The target is a putative bacterial endonuclease.

Target sequence: MRNWYIYLLRCKDNSLYTGITTDVERRFKEHKEGKGAKYTKAKGVINIEKIFSVENKSTALKLEYKIKKLTKKYKEILIKYDKSIVDFFS

Starting nanobody (VHH), numbered sequentially along the chain: EVQLVESGGGLVQPGGSLTLSCAASGFTLRFYNLAWYRQAPGKKRELVAYIRLNGQKDMMKSVKGRFTISRDNAKNSVYLQMNSLRAEDTAVYYCAAKSFIRPRKYWGQGTLVTVSS

Folding the sequences together gives this model.
């Protein structure tokens, strides 16, 4: 059984990038090396701000979409949120 | 093999200071929320300080202003700076790592802090 994760990255311009993966350490390294996504290659990655564990890919994609639609303000709130990502949107 | 190893405990007089260290091996602390817990004789283990993977901190009310948690991801370590120590701070202090990547907490074996005149 393979876990899925949602993660938020801080970019050099203080923006936040949302992604999903099955291997956060590998994906973070790819982003840091400019091999992750067009957005993070262009902006540069400072740090990983938040990680959520989810049950499957379908849930990860659905929640990734919801997170991407949040304003920057609500993404900053999400970073500080200590409960499950499902609770955040409920 | 995943390991957390605490160090820096010892005997100190009231009002003194100690720095506790916790080094991780077998995993990268950057992706973990980290905490210090303590357990005094005959008491339940209690959270002392918490630091999120992004560096945000929270402290138990009784130690706020006296203790500071910090992390150094490059050294794969977490620290607890303890100042103005009191007899009631005497306990075994445990480092813990909790991740959304791995739902179980990892624990160190503990380091004893004794505050005695």
């Amino acid at each position: 059984m393979r876990n899925w994760y949602i993660y938020l990255l801080r970019c050099k311009d203080n923006s936040l990038y949302t992604g999903i993966t099955t291997d956060v350490e590998r994906r973070f390294k790819e982003h840091k090396e400019g091999k992750g996504a067009k957005y993070t290659k262009a902006k540069g990655v400072i740090n990983i701000e938040k990680i959520f564990s989810v049950e499957n890919k379908s849930t990860a994609l659905k929640l990734e979409y919801k997170i991407k639609k949040l304003t920057k303000k609500y993404k900053e709130i999400l970073i500080k949120y200590d409960k499950s990502i499902v609770d955040f949107f409920s | 093999e995943v390991q957390l190893v605490e160090s820096g405990g010892g005997l100190v007089q009231p009002g003194g200071s100690l720095t506790l260290s916790c080094a991780a091996s077998g995993f990268t602390l950057r992706f973990y929320n980290l905490a210090w817990y303590r357990q005094a004789p005959g008491k339940k283990r209690e959270l002392v300080a918490y630091i999120r993977l992004n560096g945000q901190k929270d402290m138990m009310k009784s130690v706020k202003g006296r203790f500071t948690i910090s992390r150094d991801n490059a050294k794969n370590s977490v620290y607890l700076q303890m100042n103005s120590l009191r007899a009631e701070d005497t306990a075994v202090y445990y480092c813990a790592a909790k991740s959304f990547i791995r739902p179980r907490k990892y624990w160190g074996q503990g380091t004893l802090v004794t505050v005695s005149s």

The structures and effects on binding below come from a structure prediction model, so they are presumably sensible estimates, but none has been measured.

## Isoleucine at 54

What does N54I do in the nanobody's CDR2 loop? Predicted affinity falls sharply, and the starting design remains the baseline, the best design so far. N54 rests against the target's E49 and forms a hydrogen bond with it, whereas the variant cannot be placed confidently on the target. Isoleucine's branched, nonpolar side chain cannot form hydrogen bonds and may fit poorly beside a carboxylate.

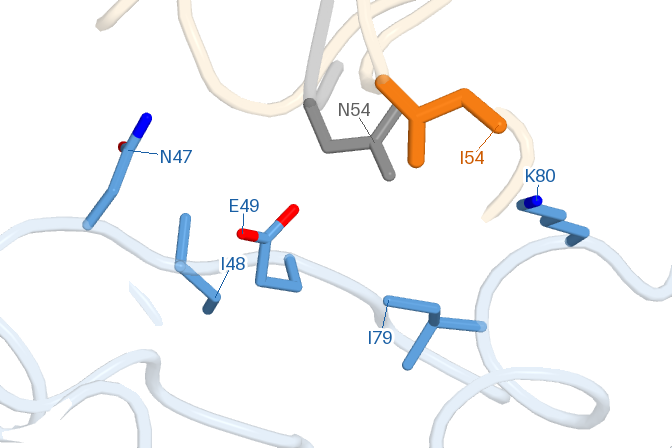
N54I, with the old side chain in gray, the new one in orange, and target residues N47, I48, E49, I79 and K80 in blue. Only one of the repeated predictions is pictured each time, with dashes for its possible hydrogen bonds; the discussion ignores those that don't recur across predictions.

## Glycine at 53

What happens next door, with L53G? This variant is a far poorer predicted binder and is set aside. L53 lies against the target's I48, E49 and I51, all in one strand, and without it no reliable binding pose emerges. Glycine removes the hydrophobic side chain and loosens the backbone, and either effect could contribute.

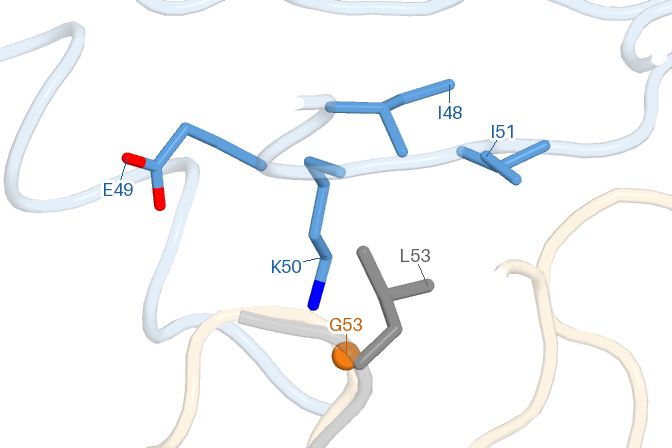
L53G laid onto the baseline's pose, beside target residues I48, E49, K50 and I51.

## Proline at 100

How does F100P in CDR3 fare? Predicted affinity rises sharply, making this variant the new baseline. Both phenylalanine and proline touch the target's I51. Elsewhere, the binder's I101 gains a contact with target E25, while three contacts disappear: the hydrogen bonds from T28 to target E25 and from N54 to target E49, and the packing of F31 against target I51.

These changes do not explain so large a gain. One possibility is that proline, whose ring restricts the backbone, holds CDR3 in a shape that suits the target.

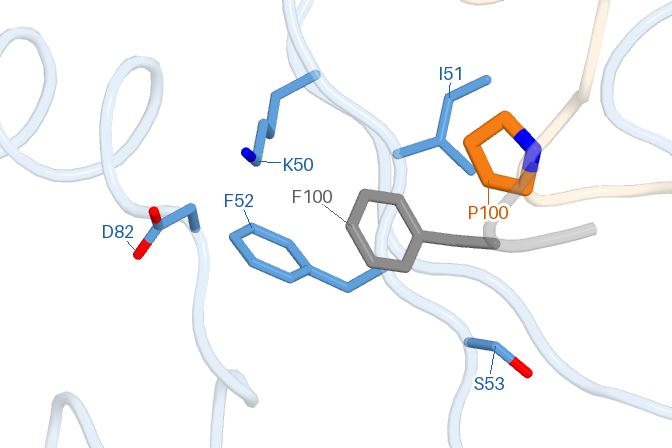
F100P with target residues K50, I51, F52, S53 and D82.

## Aspartate at 28

What comes of T28D in CDR1? The variant is predicted to bind more tightly, and the baseline becomes T28D/F100P. T28 has no consistent contact in the preceding design, and D28 only grazes the target's E25. Meanwhile, the binder's L53 gains a backbone hydrogen bond to target N47 and loses contact with target I48. Two acidic side chains would not normally attract each other, so the benefit may be indirect, perhaps a small shift in how the loops sit.

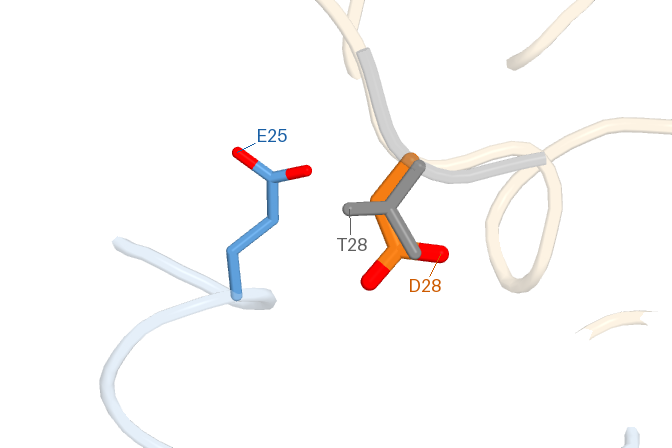
T28D beside target residue E25.

## Phenylalanine at 101

How does CDR3 respond to I101F? The design is predicted to bind much more weakly, so I101 stays. In the baseline, isoleucine reaches the target's Y5 and I51 on the strands as well as V24 and E25 on a helix. Phenylalanine keeps only the strand contacts, which suggests that its flat ring fits the space between helix and sheet less well.

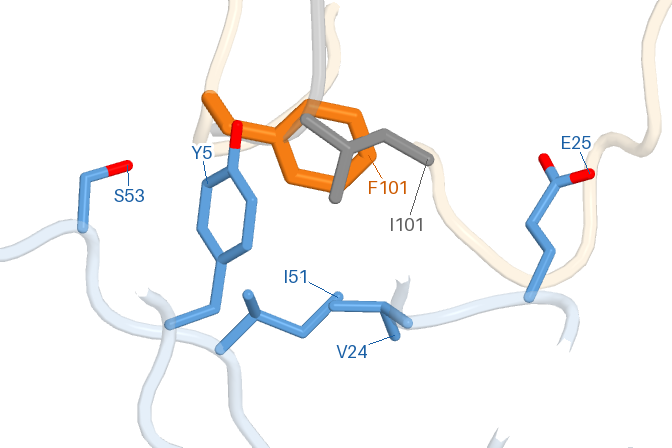
I101F among target residues Y5, V24, E25, I51 and S53.

## Lysine at 30

What does R30K, an exchange of one positive side chain for another, do in CDR1? Predicted affinity drops steeply, and arginine is retained. R30 lies against the target's F28 and I48 and forms a hydrogen bond with its N47, while lysine touches only F28. The binder's L53 also loses its backbone hydrogen bond to target N47, though it regains target I48. Charge alone seems insufficient here, and arginine's reach and flat, hydrogen-bonding tip probably matter.

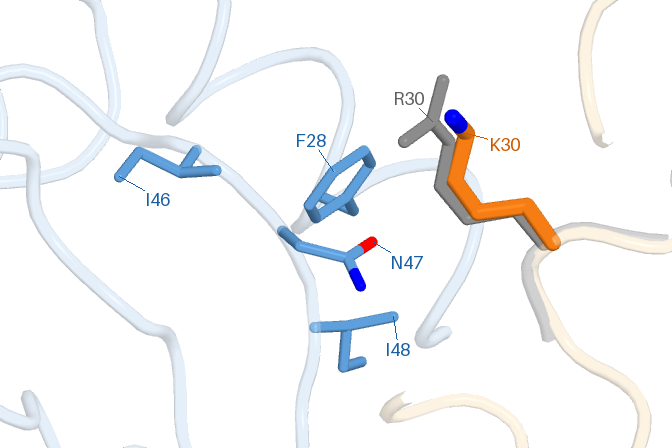
R30K with target residues F28, I46, N47 and I48.

## Lysine at 52

And the same exchange in CDR2, R52K? Predicted affinity is essentially unchanged, and the baseline keeps R52. Both residues form a salt bridge with D82, in a loop of the target. In this design, either positive side chain appears able to do the job.

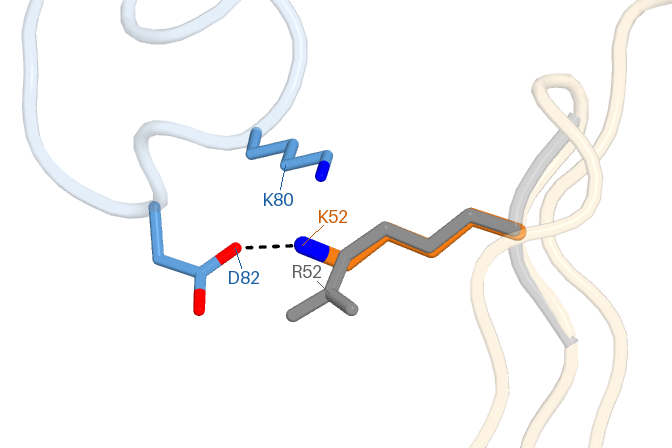
R52K near target residues K80 and D82.

## Alanine at 31

What is the effect of F31A in CDR1? It gives a far poorer predicted binder and is not kept. F31 spans the target's helix residues V24, E25 and F28 and its strand residues I48 and I51. With alanine, the model finds no convincing arrangement of the complex, presumably because a methyl group leaves most of this largely hydrophobic patch uncovered.

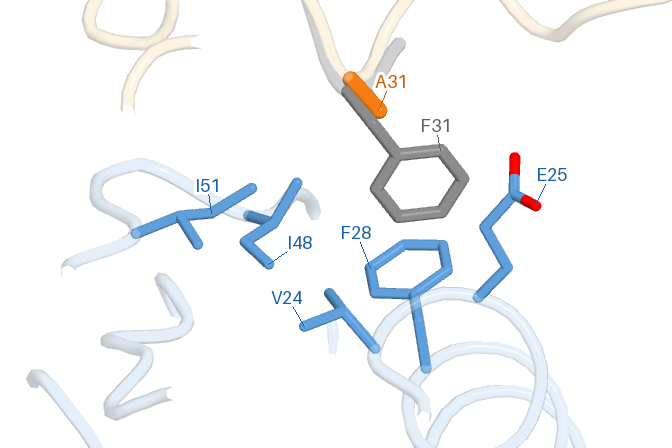
F31A laid onto the baseline's pose, with target residues V24, E25, F28, I48 and I51.

## Lysine at 31

How does the longer side chain of F31K compare with phenylalanine? It is predicted to bind far worse, leaving the baseline as it is. Lysine could in principle pair with the target's E25, but the pose becomes uncertain. The ring's other partners are all nonpolar, and burying a charge among them is likely to be costly.

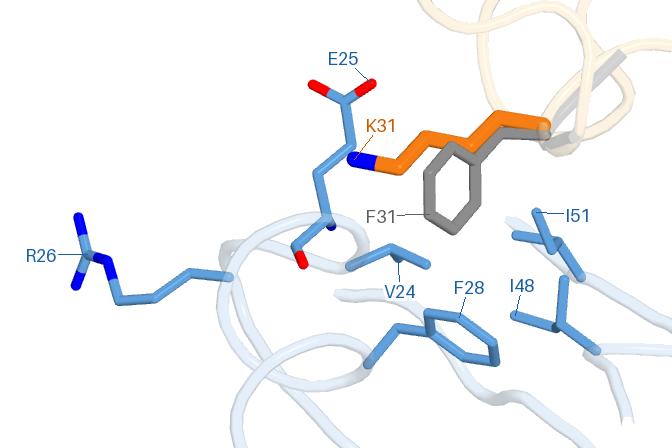
F31K laid onto the baseline's pose, with target residues V24, E25, R26, F28, I48 and I51.

## Aspartate at 56

What does Q56D do in CDR2? Predicted affinity falls a long way, so glutamine stays. Q56 leans against the target's K80, and although an acid might be expected to pair with that lysine, the variant has no dependable pose. The contacts do not settle why. Aspartate may be too short to reproduce the packing, or its charge may be unwelcome at a site that also includes the target's E49 and D82.

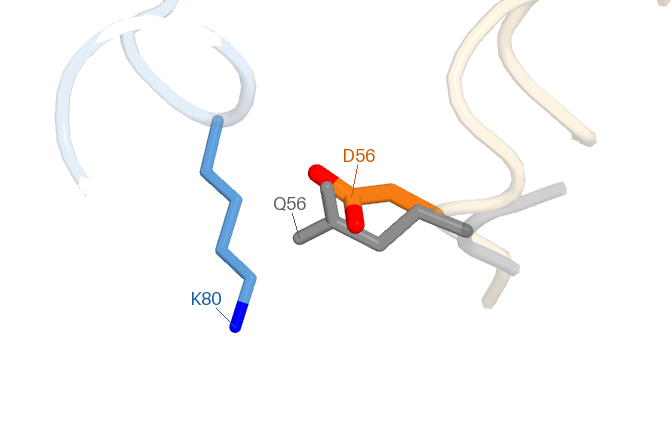
Q56D laid onto the baseline's pose, beside target residue K80.

## Leucine at 30

What happens when R30L puts a hydrophobic residue in arginine's place? The variant is predicted to bind much more weakly and is dropped. Leucine preserves the contacts with the target's F28 and I48 but cannot supply the hydrogen bond to its N47. The binder's I101 also loses touch with target E25. Packing seems to be only part of what R30 contributes.

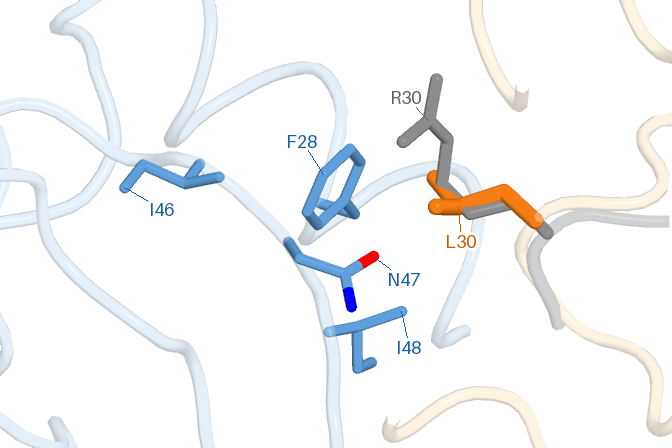
R30L with target residues F28, I46, N47 and I48.

## Methionine at 54

How does N54M, with its flexible side chain, fare? It makes a much poorer predicted binder, and the baseline stands. At this stage N54 touches the target's E49 and forms a hydrogen bond with the backbone of target I79. With methionine, as with isoleucine, the complex cannot be modelled with confidence. Bulky nonpolar groups appear unsuited to this spot, whether branched or not.

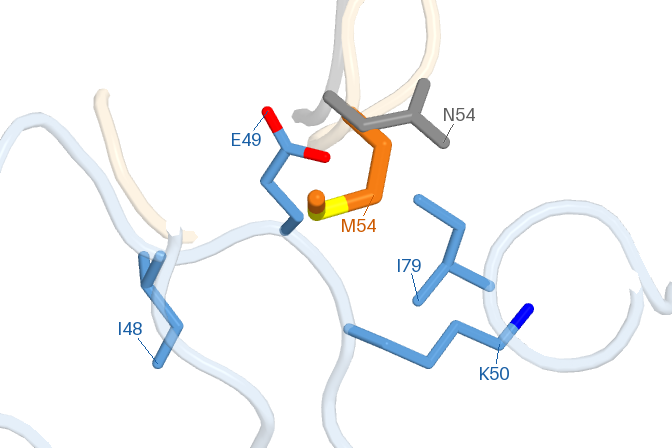
N54M laid onto the baseline's pose, with target residues I48, E49, K50 and I79.

## Serine at 54

What about N54S at the same position? Predicted affinity rises, and T28D/N54S/F100P becomes the baseline. Serine stays against the target's E49 without the hydrogen bond to target I79, and the binder's L53 recovers its contact with target I48. That hydrogen bond therefore looks dispensable. A small polar residue may suit the neighboring glutamate while leaving CDR2 room to settle against the strand.

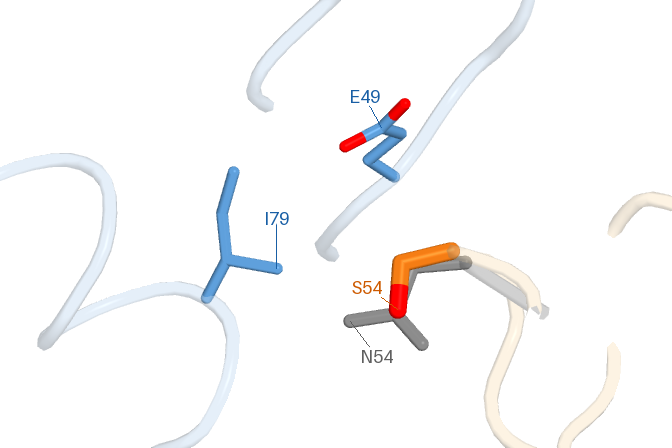
N54S with target residues E49 and I79.

## Valine at 30

What follows from R30V? The design is predicted to bind more weakly, so R30 is kept. Valine touches the target's F28 but lacks arginine's contact with target I48 and hydrogen bond to target N47, as expected of a short nonpolar side chain. The binder's L53 also shifts, exchanging target I48 for K50.

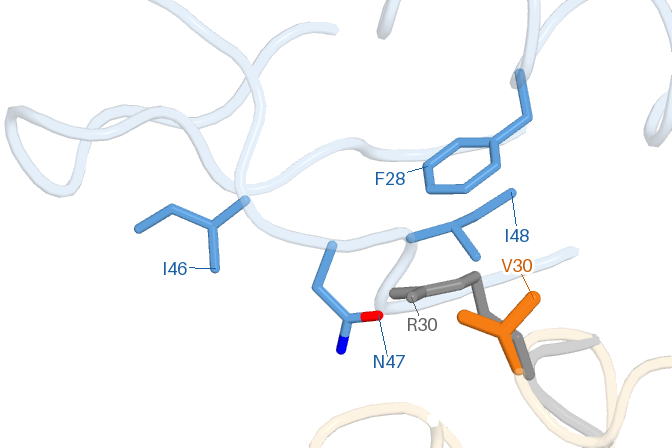
R30V with target residues F28, I46, N47 and I48.

## Leucine at 31

How does F31L, a move from aromatic to aliphatic, turn out? Predicted affinity falls sharply, and phenylalanine stays. Leucine retains the target's E25, F28, I48 and I51 but misses V24.

The changes spread to other binder residues. R30 loses its hold on target N47 and I48 and ends up near the like charge of target K32, while L53 trades target I48 for K50. The full ring may thus help to position its neighbors as well as cover the patch.

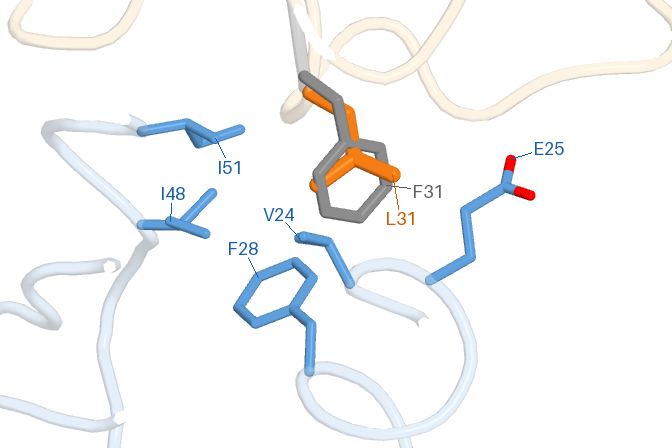
F31L among target residues V24, E25, F28, I48 and I51.

## Valine at 100

What does P100V do to the design? It is predicted to bind worse, and proline is carried forward. Valine still touches the target's I51, but the binder's F31 loses that same partner and its I101 loses target E25. Phenylalanine, valine and proline all reach I51 from position 100, so proline's advantage plausibly lies in the shape it gives the loop.

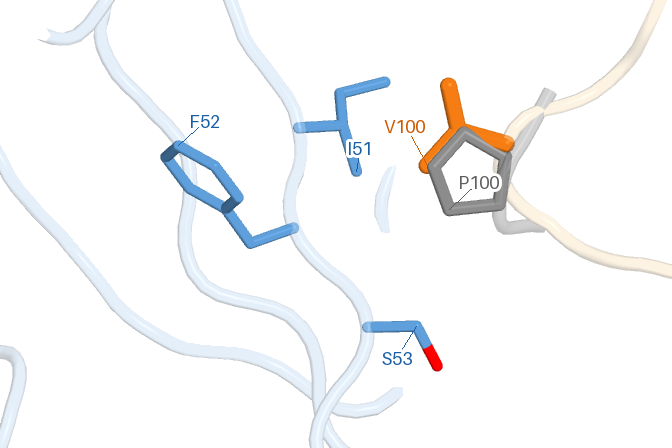
P100V with target residues I51, F52 and S53.

## Tyrosine at 31

What happens when F31Y adds a hydroxyl to the ring? The result is a far poorer predicted binder, which is not adopted. Where phenylalanine nestles between the target's helix and strand, tyrosine yields no trustworthy pose. The hydroxyl may lack either room or a hydrogen-bonding partner among the target's V24, F28, I48 and I51.

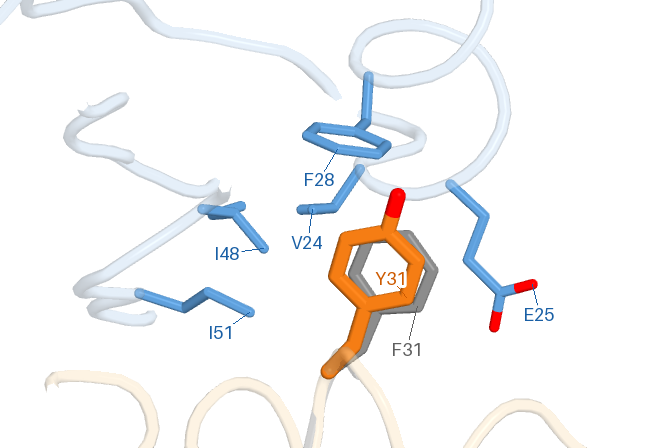
F31Y laid onto the baseline's pose, with target residues V24, E25, F28, I48 and I51.

## Lysine at 52, alongside S54

How does R52K fare now that the baseline carries S54? This time predicted affinity falls, and arginine remains. The salt bridge to the target's D82 survives, but the binder's F31 loses contact with target I51 and its I101 with target E25. Lysine may keep the charge pairing at the cost of a small shift elsewhere. A substitution that looks neutral in one design need not be neutral in a close relative.

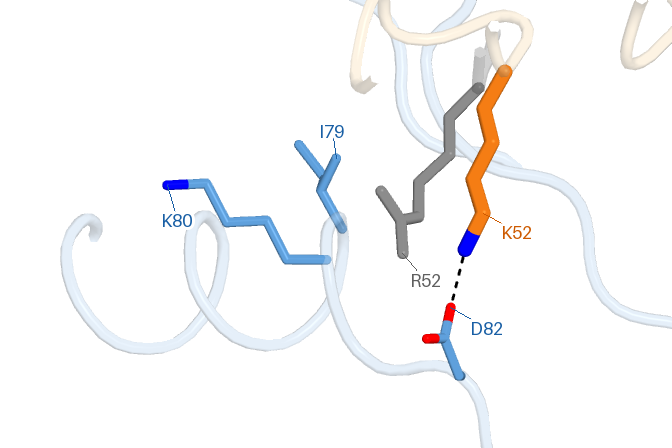
R52K with target residues I79, K80 and D82.

## Leucine at 30, alongside S54

And what does R30L do with S54 in place? The variant is predicted to bind more weakly, by a smaller margin than before, and is not kept. Leucine again touches the target's F28 and I48 without bonding to N47, and the binder's L53 swaps target I48 for K50. Lysine, valine and leucine all lack the hydrogen bond to target N47, which makes it a likely part of arginine's advantage.

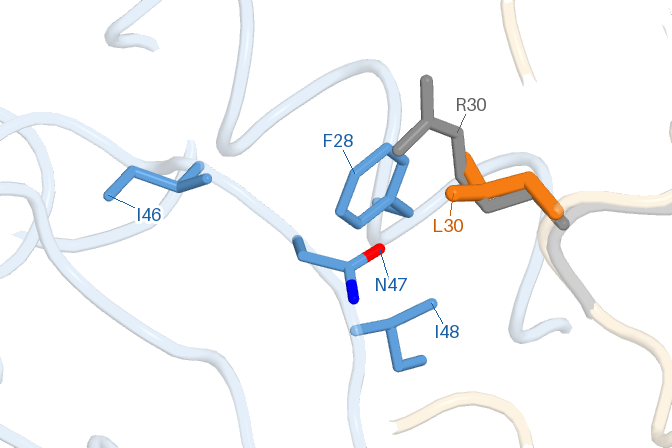
R30L beside target residues F28, I46, N47 and I48.

## What this target wants from a binder

The best design overall is T28D/N54S/F100P. It is predicted to bind much more tightly than the starting nanobody, and its interface is modelled with confidence.

Final sequence: EVQLVESGGGLVQPGGSLTLSCAASGFDLRFYNLAWYRQAPGKKRELVAYIRLSGQKDMMKSVKGRFTISRDNAKNSVYLQMNSLRAEDTAVYYCAAKSPIRPRKYWGQGTLVTVSS

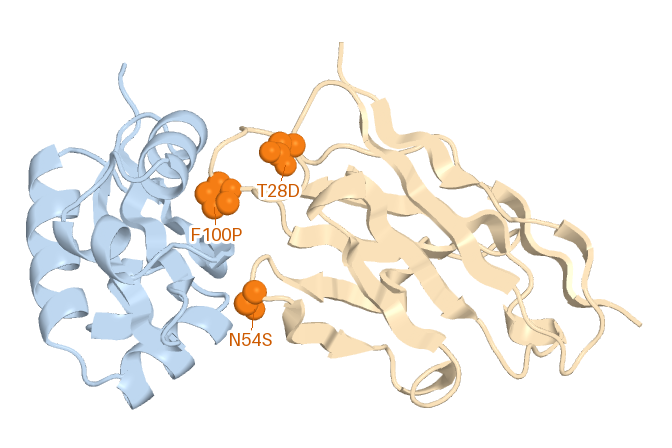
The whole final complex, with the target in pale blue, the binder in pale orange and the side chains of T28D/N54S/F100P as orange spheres.

The predictions favor closely fitted hydrophobic side chains over the target's V24, F28, I48 and I51. On the binder, that means phenylalanine at 31, where alanine, lysine, leucine and even tyrosine all do far worse. L53 lies along the target's strand, and I101 reaches both sheet and helix. Glycine at 53 and phenylalanine at 101 are best avoided.

Around this core, the predictions favor specific polar partners. The binder's R30 combines packing with a hydrogen bond to target N47, and neither lysine nor the hydrophobic replacements match it. R52 pairs with target D82 and is a safer choice than lysine, while Q56 does much better than aspartate beside target K80. The binder's R102 also forms a salt bridge with target E25 in the final model, although no variant tests its importance.

The remaining preferences seem to concern how the binder's loops sit: proline at 100, aspartate at 28, and a small polar serine at 54, where bulky nonpolar residues are strongly disfavored. None of these three reaches much of the target, yet each raises predicted affinity.